Engineer: How does a nanobody hold a site made of exposed strands and a proline-rich loop, where greasy side chains sit beside charges of both signs? The target is a DUF2087 domain-containing protein from the Terrabacteria group.

Target sequence: MAALYRARPNGRAPRRFEEKVLHDFLEDGRLKAIPRQRKKREVVLRHLAGKFEPGPSYTEKAVNEVLHRYHEDVATLRREMVGYGLLARLGSEYWRAQ

Starting nanobody: QVQLQESGGGLVQAGGSLRLSCAASGSISSFNRIGWYRQAPGKQRELLASIDGNGYTYYADSVKDRFTISRDNAKNTVYLQINSLKPEDTAVYYCNSAKVVYGGEAESYWGQGTQVTVSS

Co-folded model of the target and the binder:
């Protein structure tokens, strides 16, 4: 199961849990709400991190434009993704950390 | 204290090539991303190429068929091969290394730059 995520198998939620969280919180590809529970929020944020290409550097505006496709509160999502280490930030420059 | 030193710049005729080097005083394997940037007079600094700790590379569209980034962890050095040079490539070329120090917050380290001048 862990190999299917292309992520480290340690410490991550089971695939079945992740699939349920995404089913519950996404509708037509958009996020209905930012989960209040940390484990569920991490699943959603990792899903959104997958919308970024590894390698490129993004301006803050470019990050917001990507995230706005999925939720209105782009500032919270961006801040949370940096806090979870899914995006890296240097000043106003961002890139996908994982 | 990490220090970066660029070398390999100089004067070259259009169509020529240079190999830029970025030597680090510390281990480059500890950085999340190492990149090459350039800045021409009156222009903003632009990212040209980068390589992350997993080996993923990025190239700006303006250079992707002419420039190649690589790294040698044993020598703590990152290279930028710059081919088919054009006068518009004239700029100071900078090496940057970025290390995530808290969550996703990064610190970066810049070299002093090396001048590349392409004559027609």
């Amino acid at each position: 199961m862990a190999a299917l995520y292309r992520a480290r198998p340690n410490g991550r939620a089971p695939r079945r849990f992740e699939e349920k969280v995404l089913h519950d919180f996404l509708e037509d590809g958009r996020l209905k709400a930012i989960p209040r529970q940390r484990k569920k929020r991490e699943v959603v944020l990792r899903h959104l991190a997958g919308k970024f290409e590894p390698g490129p550097s993004y301006t803050e505006k470019a990050v917001n434009e990507v995230l706005h496709r999925y939720h209105e509160d782009v500032a919270t999502l961006r801040r949370e993704m940096v806090g979870y280490g899914l995006l890296a930030r240097l000043g106003s420059e961002y890139w996908r950390a994982q | 204290q990490v220090q970066l030193q660029e070398s390999g710049g100089g004067l070259v005729q259009a169509g020529g090539s240079l190999r830029l080097s970025c030597a680090a005083s510390g281990s480059i394997s500890s950085f999340n991303r190492i990149g090459w940037y350039r800045q021409a007079p009156g222009k903003q600094r632009e990212l040209l190429a980068s390589i992350d700790g997993n080996g993923y590379t990025y190239y700006a569209d303006s250079v992707k068929d002419r420039f190649t980034i690589s790294r040698d962890n044993a020598k703590n050095t990152v290279y930028l091969q710059i081919n088919s040079l054009k006068p518009e490539d004239t700029a100071v070329y900078y090496c940057n290394s970025a290390k995530v120090v808290y969550g996703g917050e990064a610190e970066s380290y810049w070299g002093q730059g090396t001048q590349v001048t392409v004559s027609s």

Analyst: It has to cover the nonpolar patches while giving nearby polar groups partners. Every structure and binding outcome here is a computer prediction, not a measurement. Numbering is sequential along each chain, with no antibody scheme, and all edits are in the binder.

Engineer: Start with R33F. In CDR1, Arg33 forms a salt bridge with target Glu93 and lies against target Trp95.

Analyst: Predicted affinity is far lower, and the model finds no reliable placement. Phenylalanine could cover a tryptophan but cannot pair with glutamate, which probably matters here.

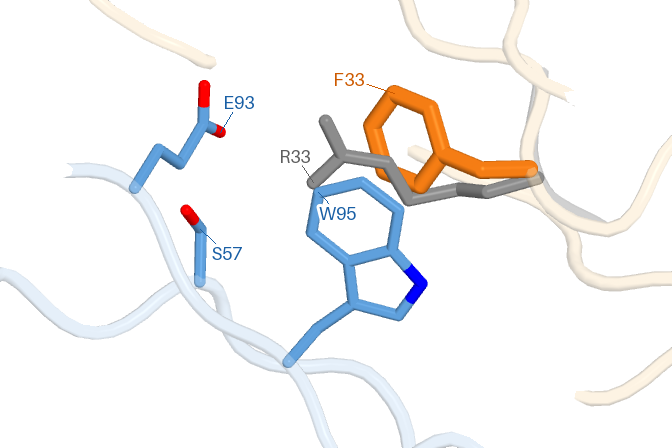
R33F overlaid on the earlier pose, with the old side chain gray, the new one orange, and target Ser57, Glu93 and Trp95 blue. These views use one predicted model apiece and draw its polar contacts as dashes; the text follows the consensus of the predictions, so the two can differ.

Engineer: What about S108T, in CDR3? Ser108 rests on target Leu90.

Analyst: The modelled interaction is about as strong, so serine stays. Threonine still meets Leu90, apparently with room for its methyl. Elsewhere, some contacts form while binder Gly104 loses its backbone hydrogen bonds.

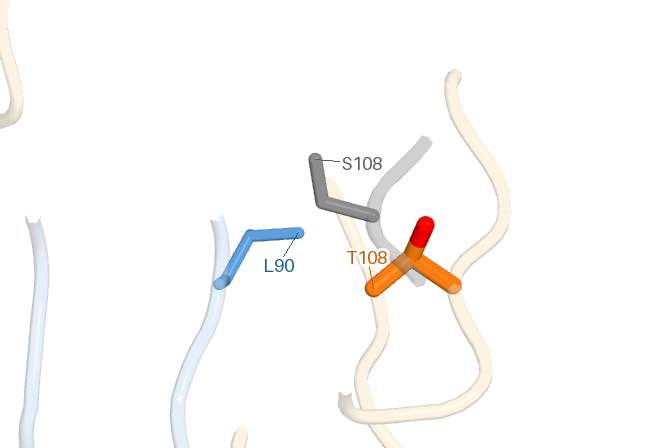
S108T beside target Leu90.

Engineer: And Y58R/G104S? In CDR2, Tyr58 covers target Gly55 and Pro56. In CDR3, Gly104 hydrogen-bonds backbone to backbone with target Val82 and Arg89.

Analyst: This variant is much less likely to bind, by the model, and its position is uncertain. Charge against the loop or a side chain replacing glycine could be responsible; the pair cannot tell us which.

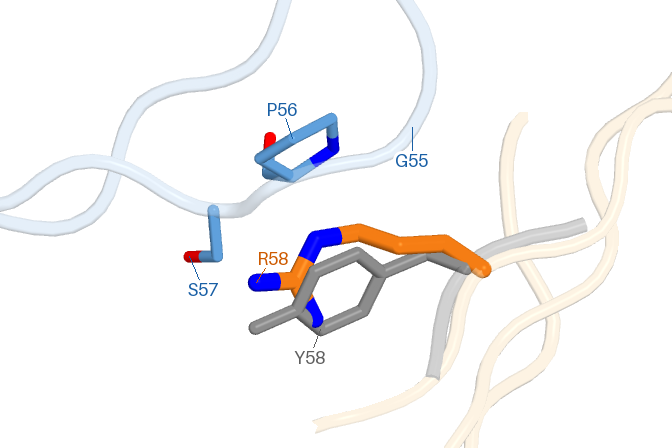
Y58R overlaid on the earlier pose near target Gly55, Pro56 and Ser57.

Engineer: Take G103S/E105R, both in CDR3. Gly103 grazes target Val82, Gly83 and Gly85, while Glu105 leans on Val82 and forms a salt bridge with target Arg89.

Analyst: It is predicted to bind far more weakly, without a dependable pose. Arginine facing Arg89 would turn attraction into repulsion, though the serine may contribute too.

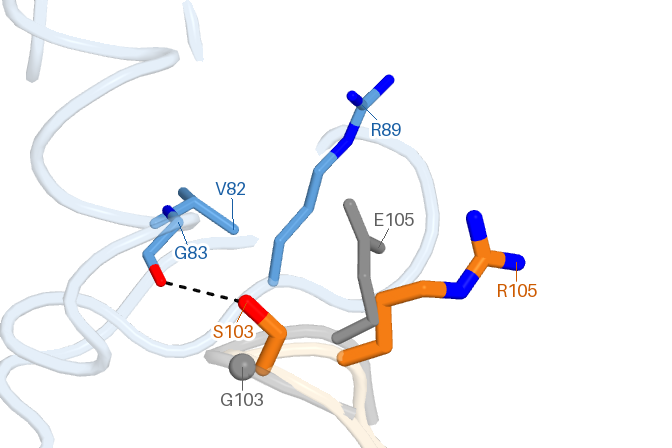
G103S/E105R with target Val82, Gly83 and Arg89.

Engineer: How does S108M fare, at the serine touching target Leu90?

Analyst: Predicted affinity drops sharply, and no convincing complex forms. Since threonine is tolerated, methionine is probably too long, however well its chemistry suits leucine.

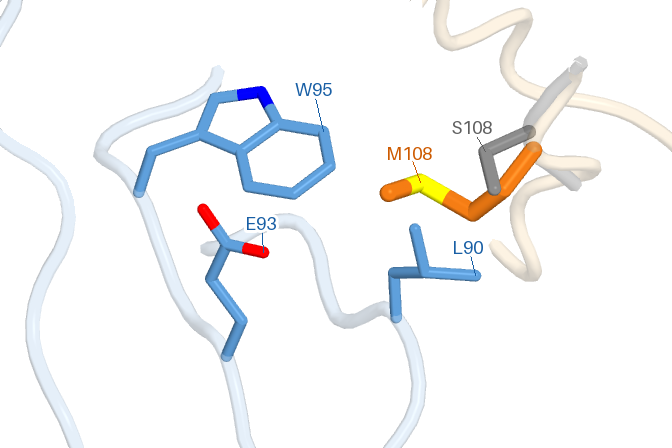
S108M overlaid on the earlier pose near target Leu90, Glu93 and Trp95.

Engineer: Y58F takes the hydroxyl off the ring covering target Gly55 and Pro56. What follows?

Analyst: Predicted binding hardly changes, and the starting sequence remains the working design. Phenylalanine covers the same residues, so the hydroxyl seems dispensable.

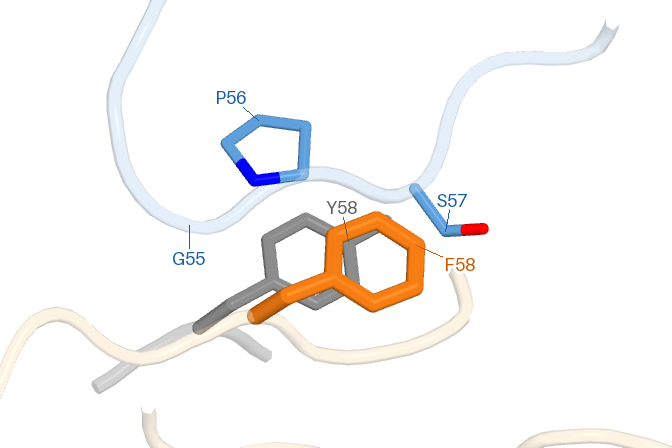
Y58F against target Gly55, Pro56 and Ser57.

Engineer: Consider A106Q in CDR3. Ala106 makes a backbone hydrogen bond with target Arg89 and touches target Trp95.

Analyst: The modelled interaction gets much weaker, with no settled arrangement. Backbone pairing holds this position close to the target strand, likely leaving too little room for glutamine.

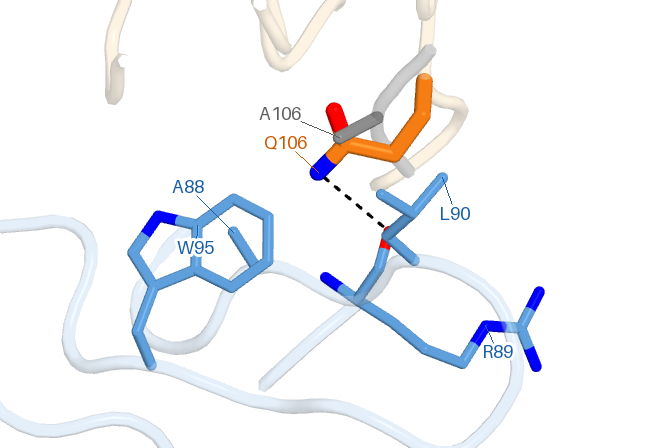
A106Q among target Ala88, Arg89, Leu90 and Trp95.

Engineer: What does N32D do? Asn32, in CDR1, has no lasting contact with the target.

Analyst: The variant is predicted to bind more tightly and becomes the working design. Aspartate makes no lasting contact either. Elsewhere, binder Ala106 reaches target Leu90, framework Tyr37 adds side-chain contact to its hydrogen bond with target Glu93, and binder Tyr58 shifts from target Gly55 toward Ser57. Any effect of the new charge is presumably indirect.

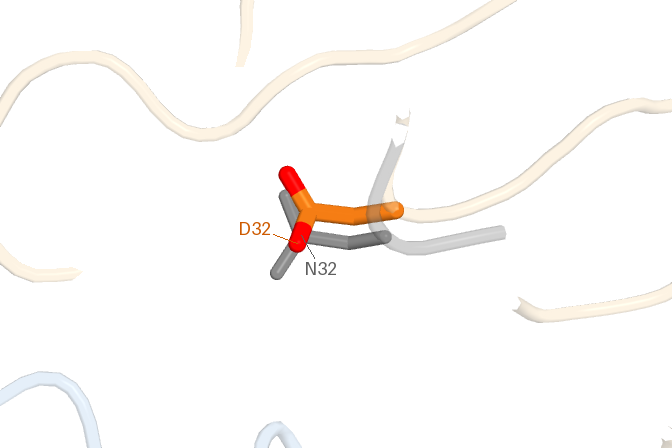
N32D, with no target residue close enough to draw.

Engineer: On that background, what about G104T? The glycine's backbone bonds to target Val82 and Arg89.

Analyst: Predicted affinity falls steeply, and the model cannot place the binder with confidence. Glycine fits tight spaces and adopts backbone angles that branched threonine resists; either could matter.

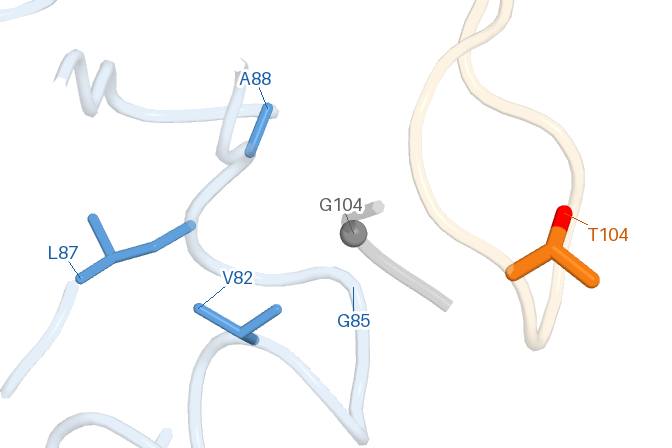
G104T overlaid on the earlier pose near target Val82, Gly85, Leu87 and Ala88.

Engineer: Y56L/Y58H changes CDR2, where Tyr56 lies on target Pro54 and Gly55, and Tyr58 on target Pro56 and Ser57.

Analyst: Modelled binding is about level, so neither edit is kept. Leucine retains Pro54, and histidine covers Gly55 and Pro56. CDR3 gains contacts with target Gly85, Ala88 and Ala97 but loses the Gly104 hydrogen bonds. The target loop seems not to require tyrosines.

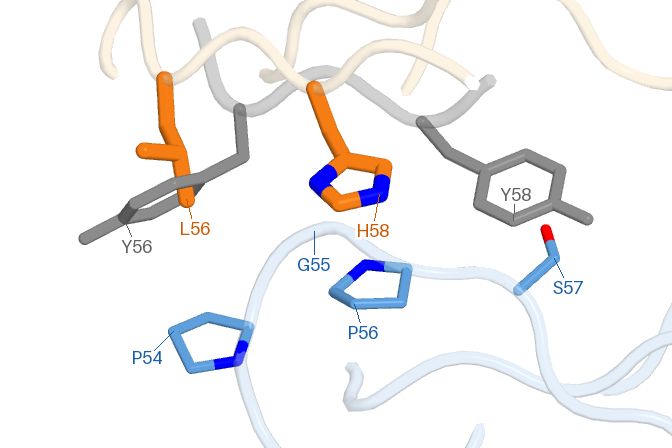
Y56L/Y58H along target Pro54, Gly55, Pro56 and Ser57.

Engineer: And A98M/A106M? Both CDR3 alanines touch target Trp95, and Ala106 also meets target Leu90 and the Arg89 backbone.

Analyst: Binding is far less likely, by the model, and no trustworthy pose emerges. Crowding around Trp95 is plausible, but neither methionine can be singled out.

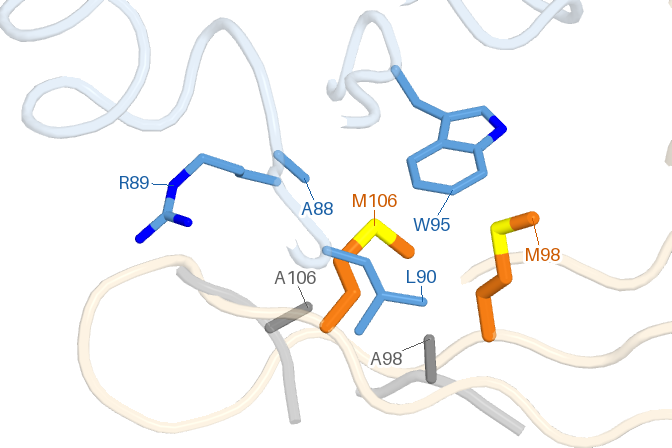
A98M/A106M with target Ala88, Arg89, Leu90 and Trp95.

Engineer: What about Y58R alone, replacing the ring on target Pro56 and Ser57?

Analyst: It is predicted to bind much more weakly. Arginine touches Ser57 and hydrogen-bonds to its backbone, but leaves Pro56. Binder Tyr37 also loses target Glu93, and binder Tyr56 loses target Pro54. The long, charged side chain appears to unsettle more than its new bond repays.

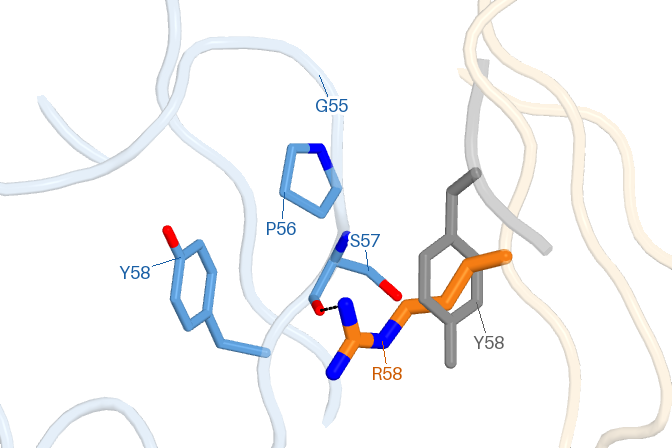
Y58R near the target's Gly55, Pro56, Ser57 and Tyr58.

Engineer: Now D32N/R33K. Asp32 has no stable contact, while Arg33 in this design lies on target Trp95 and hydrogen-bonds to the backbone of target Gly55.

Analyst: Predicted affinity is lower. Lysine keeps Trp95, bonds to target Ser57 and forms a salt bridge with target Glu93, but binder Tyr37 loses Glu93. Undoing N32D could explain the decline by itself, so lysine's share is unclear.

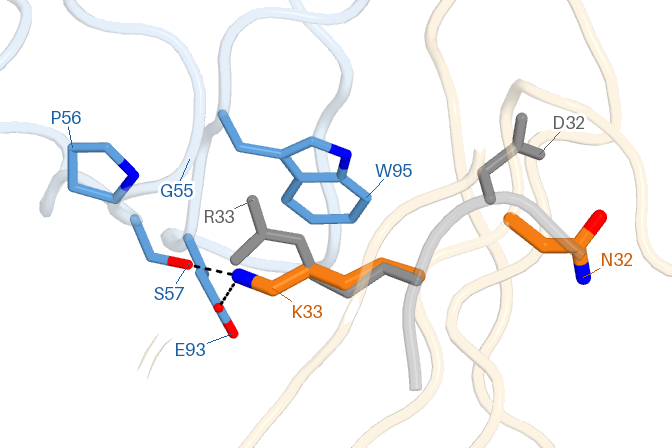
D32N/R33K with target Gly55, Ser57, Glu93 and Trp95.

Engineer: E105Q neutralizes the glutamate that rests on target Val82 and pairs with target Arg89. What happens?

Analyst: The modelled interaction gets weaker. Glutamine only brushes those residues. Its shape is nearly the same, which points to the negative charge as what holds this side chain in place.

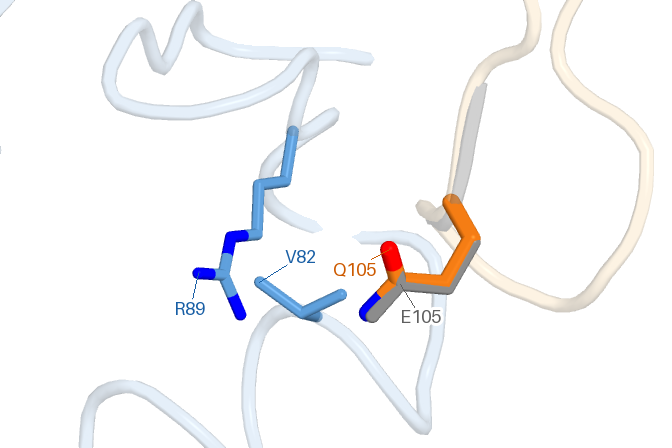
E105Q beside target Val82 and Arg89.

Engineer: How about A106D? The alanine sits against target Leu90 and Trp95, its backbone bonded to target Arg89.

Analyst: Predicted binding is far weaker, with no well-defined complex. Despite the nearby arginine, the carboxylate would probably be pressed into a nonpolar spot. Every larger residue tried here, alone or paired, fares badly.

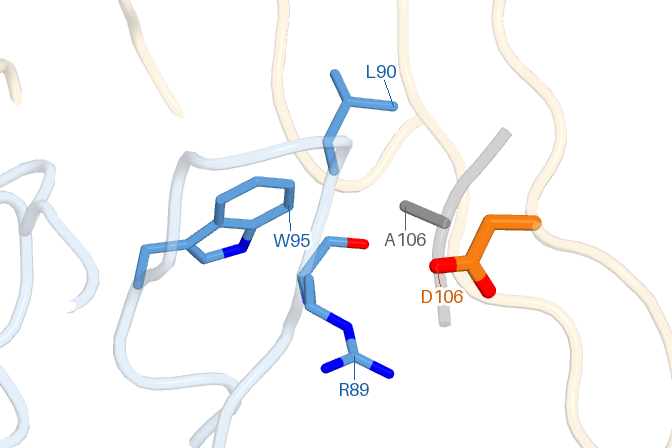
A106D overlaid on the earlier pose near target Arg89, Leu90 and Trp95.

Engineer: And V100L? Val100, in CDR3, only just reaches target Ala88.

Analyst: Predicted affinity is higher, and the edit joins N32D in the working design. Leucine settles against Ala88, its extra reach likely closing a nonpolar gap.

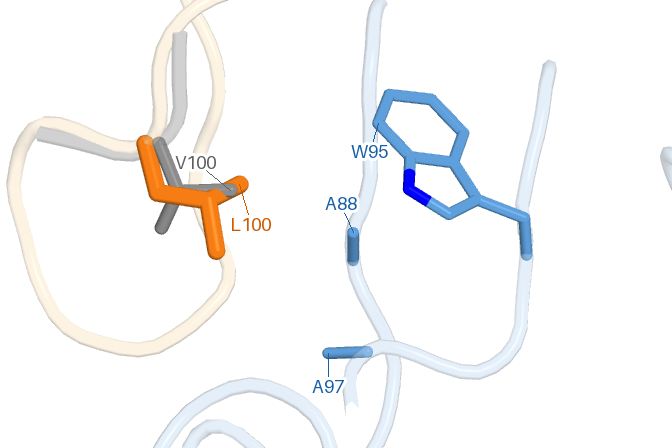
V100L with target Ala88, Trp95 and Ala97.

Engineer: Take T57L/Y58A in CDR2. Thr57 skims target Gly55, and Tyr58 lies on target Pro56 and Ser57.

Analyst: The modelled interaction gets stronger, and both edits are carried forward. Leucine still only skims Gly55, alanine fits against Gly55 and Pro56, and binder Arg33 gains a hydrogen bond to Ser57. Removing the ring may let the loop sit closer, but neither edit is tested alone.

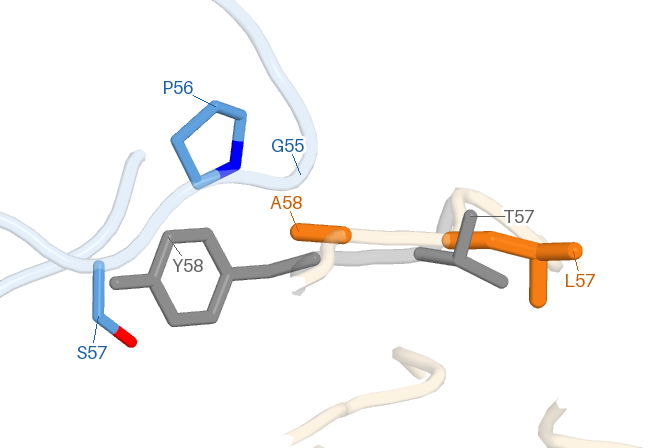
T57L/Y58A against target Gly55, Pro56 and Ser57.

Engineer: What of D52I? Asp52, in CDR2, makes only glancing contact with target Gly55.

Analyst: Predicted affinity is essentially unchanged, so aspartate stays. Isoleucine lies against Gly55 and target Trp95, yet the added contact brings no evident benefit.

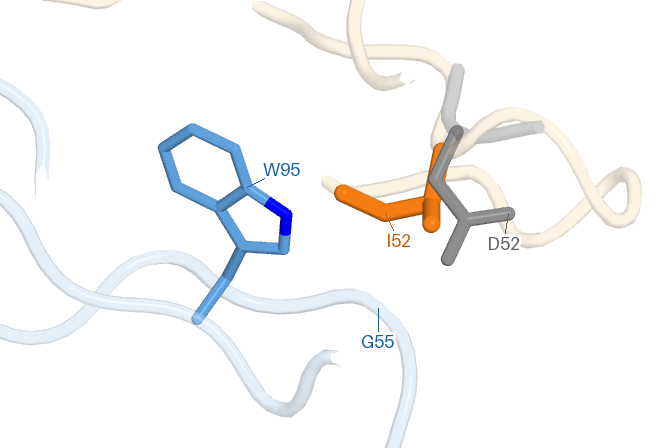
D52I beside target Gly55 and Trp95.

Engineer: And D52N, at that same aspartate near target Gly55?

Analyst: It is about as likely to bind, by the model, and is not kept. Asparagine hydrogen-bonds to the backbone of target Pro54. With acidic, nonpolar and amide side chains all comparable, this position seems permissive.

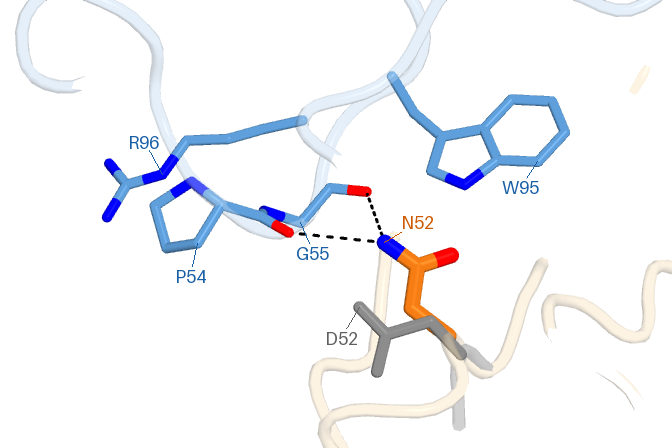
D52N near target Pro54, Gly55, Trp95 and Arg96, with the earlier binder overlaid on the new pose.

Engineer: Which design comes out best overall?

Analyst: The one carrying N32D/T57L/Y58A/V100L. It is predicted to bind far more tightly than the start, with a confidently modelled interface.

Final nanobody: QVQLQESGGGLVQAGGSLRLSCAASGSISSFDRIGWYRQAPGKQRELLASIDGNGYLAYADSVKDRFTISRDNAKNTVYLQINSLKPEDTAVYYCNSAKLVYGGEAESYWGQGTQVTVSS

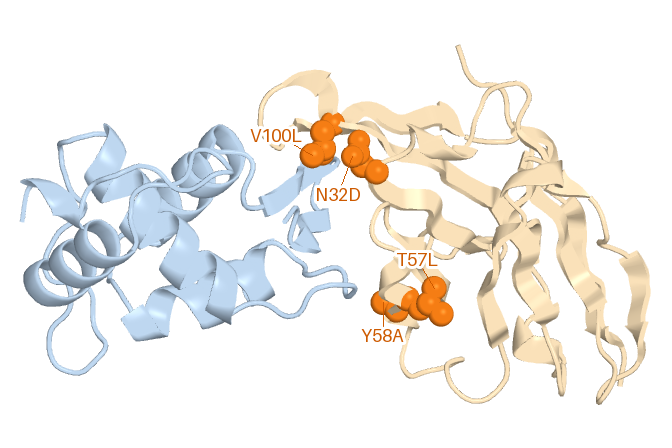
The final complex, with the target pale blue, the binder pale orange, and side chains that differ from the start as orange spheres.

Engineer: So what does this target want from a binder?

Analyst: The predictions favor a CDR3 lying close along the target strands. That means Gly104 and Ala106 for backbone pairing with target Arg89, serine or threonine at binder position 108 against target Leu90, and probably a small residue like Ala98 on target Trp95. Binder Leu100 supplies the longer nonpolar reach toward target Ala88.

They also favor matched charges: binder Glu105 opposite target Arg89, and binder Arg33 opposite target Glu93, supported by the hydrogen bond from binder Tyr37. The target's proline-rich loop suits uncharged cover from binder positions 56 and 58, with Ala58 alongside Leu57 the best combination modelled. Binder Asp32 helps without steady contact.

In the binder, they argue against bulk at 104, 106 and 108, arginine at 58, and removing the charge at 33 or 105. An extra contact or hydrogen bond alone does not guarantee higher predicted affinity.